Client: The target is an HTH araC/xylS-type domain-containing protein from Paenibacillus xylanivorans.

Target sequence: MQYYIRDHYPEPNLSLELVSNSAGLSSSYLGKLFKGSTGQSFSEYLNHTRLEMARELLLTTKDTAAKISETVGMYNITYFSTLFKKKYGASPSAYREQASIRGVEDDLFNGNQKSEGIGDNAD

Starting nanobody, numbered sequentially along the chain: QVQLVESGGGLVQAGGSLRLSCAASGFTYDPYLMAWYRQAPGKEREWVAAIRTFLGTTKYADSVKGRFTISRDNAKNTVYLQMNSLKPEDTAVYYCYVSTIGGYWGQGTQVTVSA

Here is the predicted structure of the unmutated complex.
């Protein structure tokens, strides 16, 4: 099941019901099996995968938040932004801006190796 | 509160190996990058190796490519630096760095490589 999500997460209609129907299993059974093996519901895991991929794209590309949302299978930009902020502490655009201010060493696209504006040493 | 605890530093002869660990805890928001930096006496802190937490992509400074390996344990939020074929010029304080919405530094661990 986890492999299926990693291959199909951009598909906007992906759901436990869709997967259950294609496998010939009840969604109740498959959902319990999935939660038991992963510790997350199917929708929680799908959202997690989409949001993690969106964060990667924000930091490695110049695509807009709206484009990234669509790329990861989340066509409601408002909902995407709400979930992203809840999970990572800032809106998608603010998150990208904060990474840039932090000296861009976290952005593989820019290749910056020095930290600037990061909290001081560990004293 | 975020805490980064480095360990594994010490004194080693040239050609030897050390493995550094950094145990990270207390994050409100999941990290996306973990890295090692080092600072030799009288020099600026420099990046050594980095790993992306979701995709696992690694990058290395040219001076350590082929000798150092960064890895992590997702379950424990622990990042490692395996240092092989150590040289006296690798002597430095090694710092763990973790990025979330903010950036966080460990206290550092001394690595000394004798000739």
């Amino acid at each position: 099941m986890q492999y299926y999500i990693r291959d199909h997460y951009p598909e906007p209609n992906l759901s436990l019901e869709l997967v259950s129907n294609s496998a010939g299993l009840s969604s109740s059974y498959l959902g319990k099996l999935f939660k038991g093996s992963t510790g997350q519901s199917f929708s929680e895991y799908l959202n997690h995968t989409r949001l993690e991929m969106a964060r990667e794209l924000l930091l490695t590309t110049k695509d807009t938040a709206a484009k990234i949302s669509e790329t990861v299978g989340m066509y409601n930009i408002t909902y995407f932004s709400t979930l992203f902020k809840k999970k990572y502490g800032a809106s998608p655009s603010a998150y990208r801006e904060q990474a840039s201010i932090r000296g861009v060493e976290d952005d593989l696209f820019n290749g910056n190796q020095k930290s600037e504006g990061i909290g001081d040493n560990a004293d | 509160q975020v805490q980064l605890v480095e360990s594994g530093g010490g004194l080693v002869q040239a050609g030897g190996s050390l493995r550094l660990s950094c145990a990270a805890s207390g994050f409100t928001y999941d990290p996306y990058l973990m890295a090692w930096y080092r600072q030799a006496p009288g020099k600026e802190r420099e990046w050594v190796a980095a790993i992306r937490t979701f995709l696992g992509t690694t990058k290395y400074a040219d001076s350590v490519k082929g000798r150092f390996t960064i890895s992590r344990d997702n379950a424990k939020n622990t990042v490692y630096l395996q240092m092989n074929s150590l040289k006296p010029e690798d002597t430095a304080v090694y710092y763990c760095y973790v990025s979330t919405i903010g950036g966080y530094w460990g206290q550092g661990t001394q690595v000394t490589v004798s000739a």

Consultant: Every structure and outcome here is a computed prediction, and none is confirmed by experiment.

Client: The first design is T53L, in the binder's CDR2, where T53 only grazes the target's R55. Would you estimate that it improves, impairs or maintains binding?

Consultant: It likely improves predicted binding, so this design becomes the template. L53 has no lasting contact with the target, but the neighbouring binder residue F54 now rests against the target's T49. The benefit may be indirect, through how the loop sits.

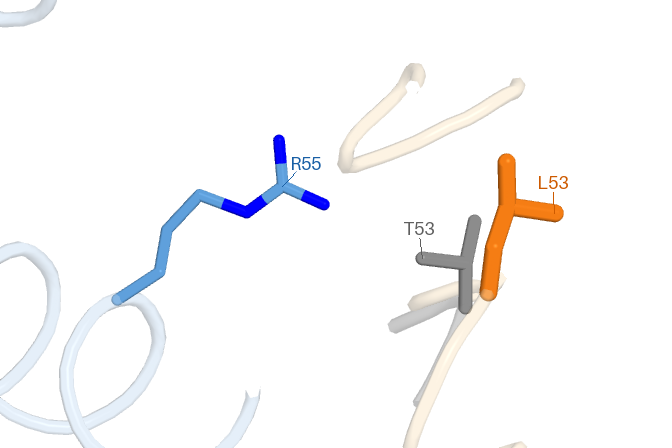
T53L near the target's R55, with the old side chain in gray, the new one in orange and target residues in blue. Here and below, any dashes link polar atoms that lie close in one sampled model; the text follows the consensus of the predictions, so the two can differ.

Client: The binder's K59, also in CDR2, lies against the target's F109. How does K59R affect the thermodynamic favourability of binding?

Consultant: It is predicted to be essentially unaffected, and the template keeps K59. Arginine still meets F109 and adds a hydrogen bond to the backbone of the target's L108, while the binder's T100 loses its backbone hydrogen bond to the target's R102. The gains and losses may cancel.

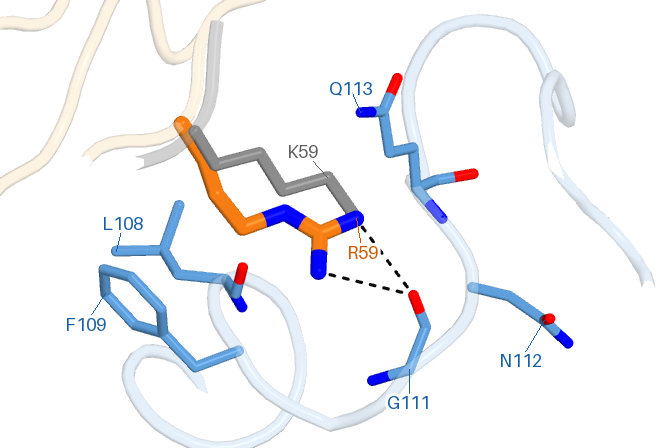
K59R with the target's L108, F109 and G111.

Client: In CDR1, the binder's L33 has no persistent target contact. Is the L33Y variant predicted to be the better binder?

Consultant: No, it is predicted comparable, so L33 stays. The tyrosine reaches the target's E105, L108 and F109, but binder F54 loses target M53, and binder T100 loses its bond to target R102. Filling space in one place seems to cost contact in others.

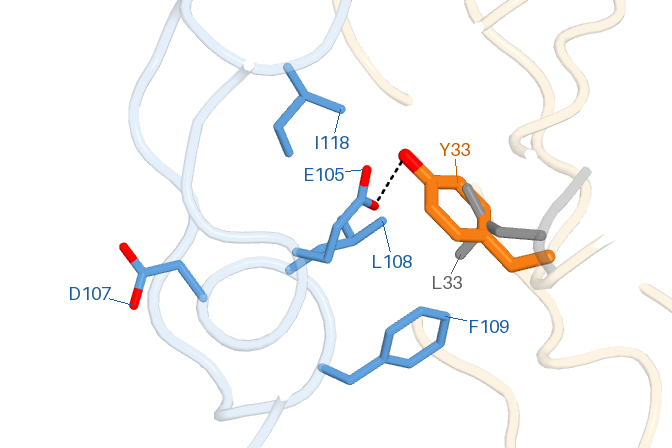
L33Y with the target's E105, L108 and F109.

Client: The binder's R52, in CDR2, forms a salt bridge with the target's E56 and touches its F109. What is your estimate for R52K?

Consultant: It likely improves predicted binding by a large margin, and it joins T53L in the template. Lysine keeps both interactions, fits closely against E56 and hydrogen bonds to the target's N110. In CDR1, binder D30 also settles against target K87 and Y88, with a backbone hydrogen bond to K87. Since the charge is unchanged, I infer that lysine's slimmer tip fits this site better than arginine's broad guanidinium group.

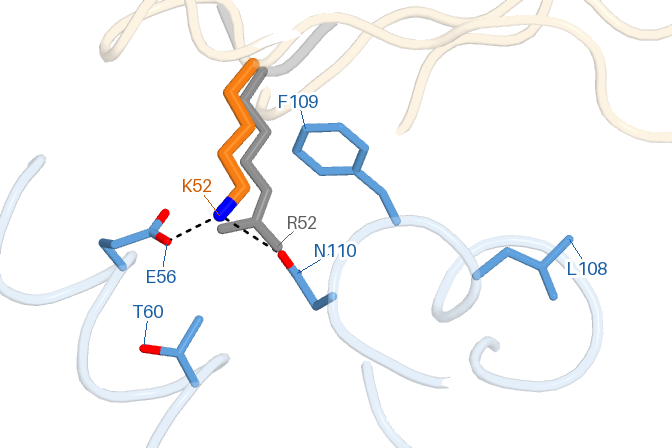
R52K with the target's E56, F109 and N110.

Client: The binder's G103, in CDR3, just brushes the target's R102. What happens to the favourability of binding with G103T?

Consultant: The prediction is about the same, and glycine stays. Threonine leans on R102 with no other notable change, so there appears to be room for it in this template, but little to gain.

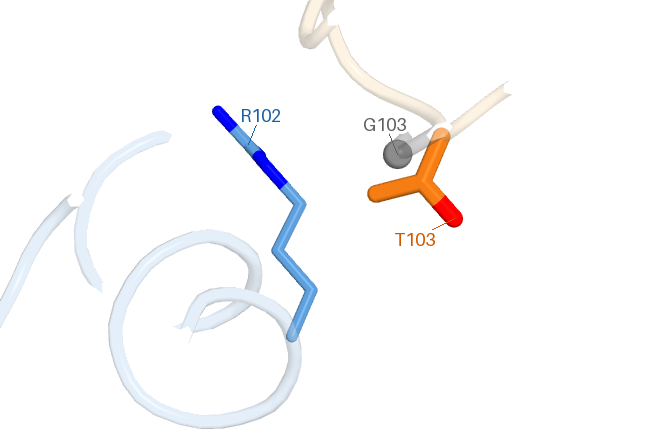
G103T beside the target's R102.

Client: Now take K59R on the template that carries K52. The binder's K59 still rests on the target's F109. Is the variant predicted to bind better here?

Consultant: No, it is again predicted comparable and is not carried forward. Arginine keeps the F109 contact and hydrogen bonds to the backbone of both L108 and F109 on the target. Either long, basic side chain seems to serve, perhaps because the extra bonds merely replace bonds to water.

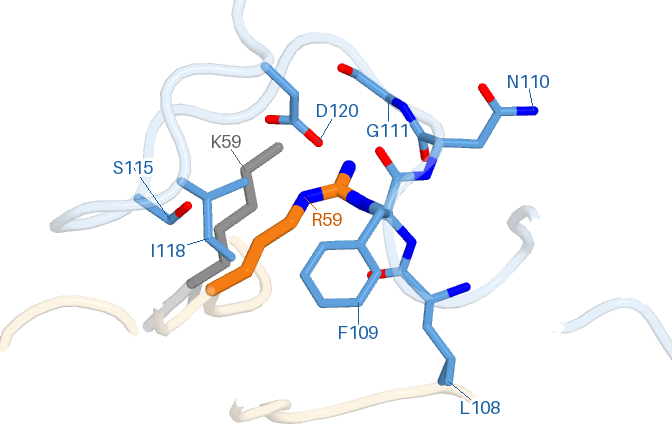
K59R with the target's L108, F109 and N110.

Client: The binder's Y29, in CDR1, sits against the target's K87, Y88 and G89. Does Y29Q improve, impair or maintain binding?

Consultant: It likely impairs predicted binding severely, and Y29 stays. The variant has no reliable modelled placement on the target, so I cannot describe new contacts. The broad aromatic ring probably anchors CDR1 at this helix end in a way that a flexible, polar glutamine cannot.

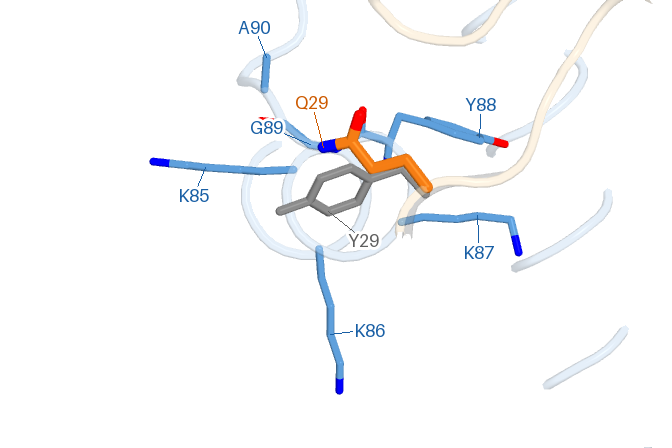
Y29Q laid onto the template's pose, with the target's K87, Y88 and G89.

Client: The binder's K52 touches the target's E56 and F109, with a salt bridge to E56 and a hydrogen bond to N110. How does K52Y affect favourability?

Consultant: It is predicted to go down sharply, so the template keeps lysine. No trustworthy arrangement of the complex emerges. Tyrosine removes the positive charge that both lysine and arginine offer E56, and its rigid ring may be too bulky for the site.

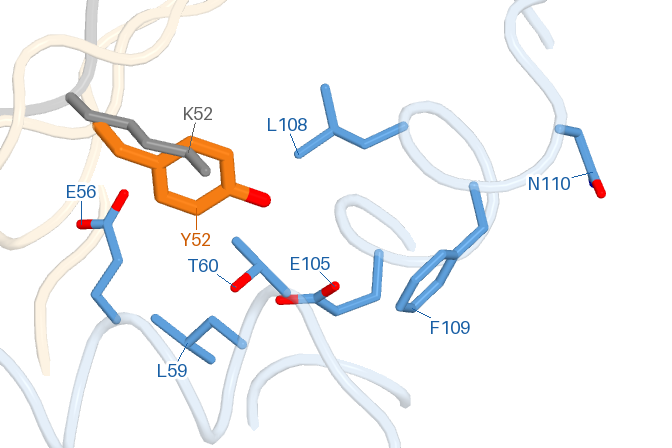
K52Y with the target's E56, F109 and N110.

Client: In CDR3, the binder's S99 makes only glancing contact with the target's R102 and D106. Is S99D predicted to be the better binder?

Consultant: Yes, it is predicted better, and it enters the template alongside T53L and R52K. Aspartate forms a salt bridge with R102 and touches the target's L108. Elsewhere, binder Y32 gains target V104 and a hydrogen bond to E105, and the framework's Y37 meets target I118, although binder I101 loses target Y95 and Q98. Giving the arginine a negatively charged partner is the likely source of the gain.

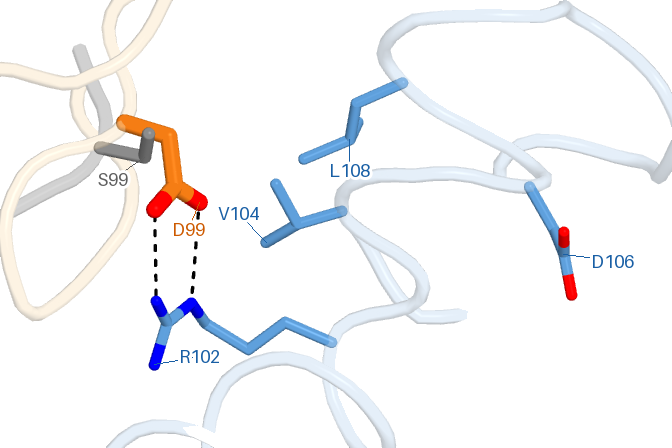
S99D with the target's R102, D106 and L108.

Client: In this template, the binder's G103 makes a backbone-to-backbone hydrogen bond with the target's A122. How would you estimate the effect of G103R?

Consultant: It likely impairs predicted binding, so glycine remains. Arginine lies against the target's R102 and bonds to its backbone, but the A122 bond is gone. In the framework, Y37 loses target I118, and W47 loses target F109 and its hydrogen bond to L108. A side chain here may displace the target's C-terminal tail. The earlier template, which tolerates threonine, has no A122 bond to lose.

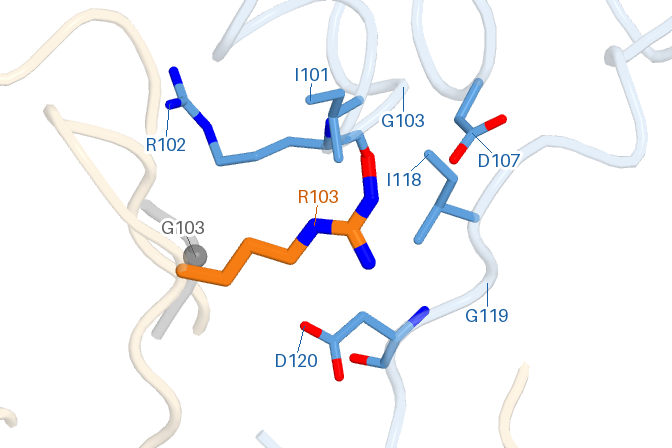
G103R with the target's R102, I118 and D120.

Client: The binder's Y32, in CDR1, nestles against the target's R55, L59 and V104 and hydrogen bonds to its E56 and E105. What does Y32Q do to favourability?

Consultant: It goes down steeply in the prediction, and Y32 is retained. Glutamine touches the target's R55 and Y88 but loses the other contacts, and the binder shifts position. Binder Y29 leaves target K87, and binder D30 loses its backbone bond to target R55. Tyrosine probably suits this spot because it combines a ring for the nonpolar surfaces with a hydroxyl for the acidic groups.

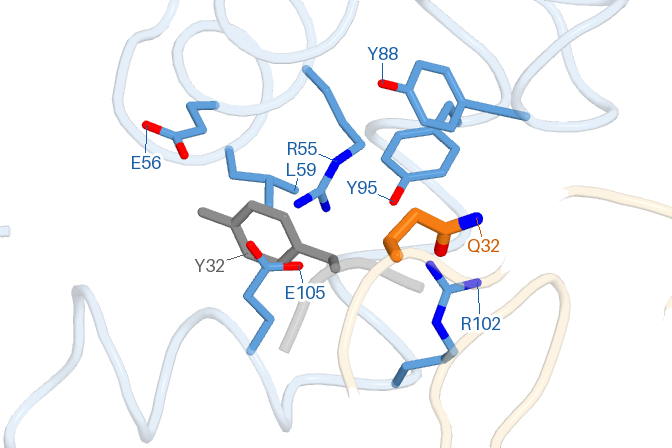
Y32Q with the target's R55, E56, L59, Y88 and E105.

Client: The binder's D99 has its salt bridge to the target's R102 and its contact with L108. Is the D99N variant predicted to bind better?

Consultant: No, it is predicted worse, and aspartate stays. Asparagine hydrogen bonds to R102 but gives up the salt bridge and L108, while binder Y32 loses target V104 and E105. The two side chains are nearly the same shape, so this result, together with the gain over serine, points to the negative charge as what matters.

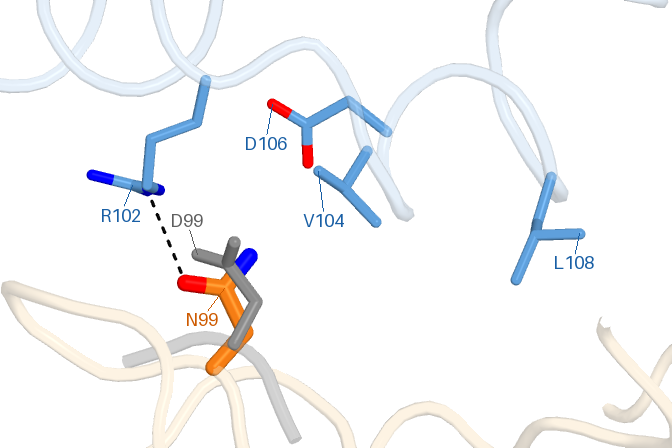
D99N with the target's R102, V104 and L108.

Client: The binder's I51, in CDR2, hardly contacts the target, only skimming its F109. Would I51P improve, impair or maintain binding?

Consultant: It likely impairs predicted binding greatly, so I51 is kept. The complex can no longer be modelled with confidence, which losing so faint a contact does not explain. Proline restricts the backbone and lacks an amide hydrogen, so it may distort the strand that positions the binder's K52.

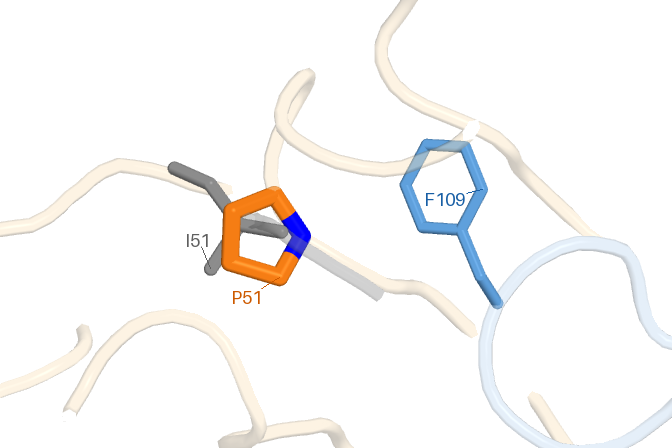
I51P laid onto the template's pose, beside the target's F109.

Client: Back at the binder's G103, with its backbone bond to the target's A122, how does G103A affect favourability?

Consultant: It is predicted to go down, and the template is unchanged. Alanine scarcely reaches the target's R102, and the A122 bond disappears. As with arginine, binder Y37 loses target I118, and binder W47 loses target F109 and its bond to L108. Since even a methyl group does this, the arrangement of the tail in this template probably depends on glycine's small size or backbone freedom.

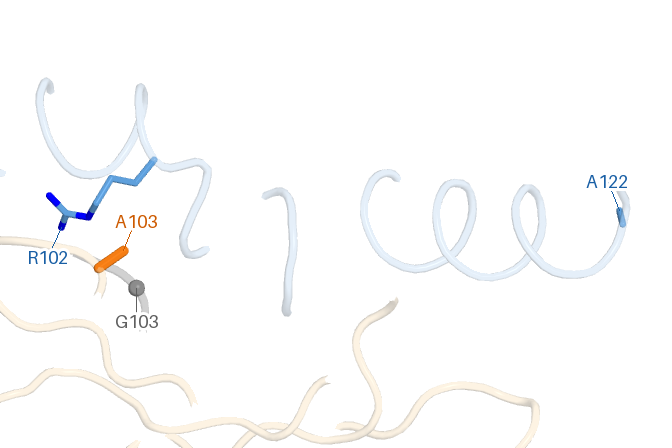
G103A with the target's R102 and A122.

Client: The binder's L55, in CDR2, rests on the target's E56. Is L55Q predicted to be the better binder?

Consultant: No, it is predicted comparable, and leucine stays. Glutamine rests on E56 in much the same way, which suggests that this contact does not need a hydrophobic side chain.

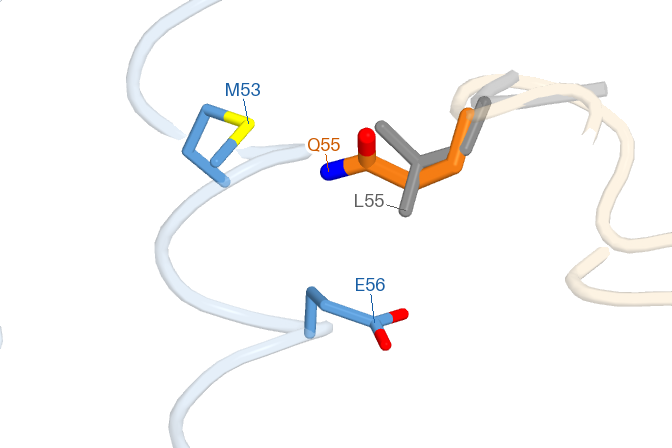
L55Q with the target's M53 and E56.

Client: The binder's L33 now lies against the target's L108 and F109. What is your estimate for L33F?

Consultant: It likely maintains predicted binding and is not adopted. Phenylalanine keeps those contacts and adds the target's V104, but binder Y97 and D99 lose target L108, and binder K59 loses a hydrogen bond to target N110. As with tyrosine, the larger ring seems to redistribute contacts without a net benefit.

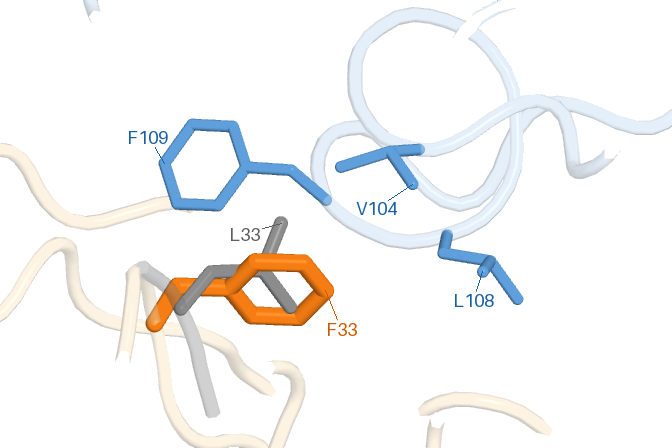
L33F with the target's V104, L108 and F109.

Client: Which design is best overall?

Consultant: It is the template carrying R52K, T53L and S99D. Its predicted binding is far better than that of the starting nanobody, and its interface is modelled with confidence.

Final sequence: QVQLVESGGGLVQAGGSLRLSCAASGFTYDPYLMAWYRQAPGKEREWVAAIKLFLGTTKYADSVKGRFTISRDNAKNTVYLQMNSLKPEDTAVYYCYVDTIGGYWGQGTQVTVSA

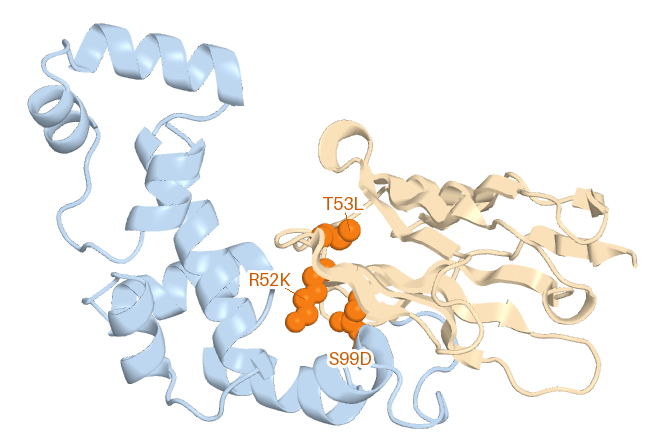
The whole final complex, with the target in pale blue, the binder in pale orange and the side chains that differ from the start as orange spheres.

Client: What does this target want from a binder?

Consultant: The predictions favour tyrosines at binder positions 29 and 32, the first covering target K87 to G89 and the second fitting among target R55, E56, L59, V104 and E105. They also favour matched charges: lysine at binder position 52, which pairs with target E56 and E105 in the final model, and aspartate at 99, opposite target R102. Leucine is preferred to threonine at 53, apparently indirectly, and glycine is preferred at 103 once the backbone there meets target A122.

There is more latitude at binder position 33, which accepts leucine or an aromatic ring near target L108 and F109, at 55, which accepts leucine or glutamine, and at 59, which accepts lysine or arginine. The predictions argue against glutamine in place of either key tyrosine, proline at 51, tyrosine at 52, a neutral residue at 99, and adding a side chain at 103 where it would disturb the target's tail.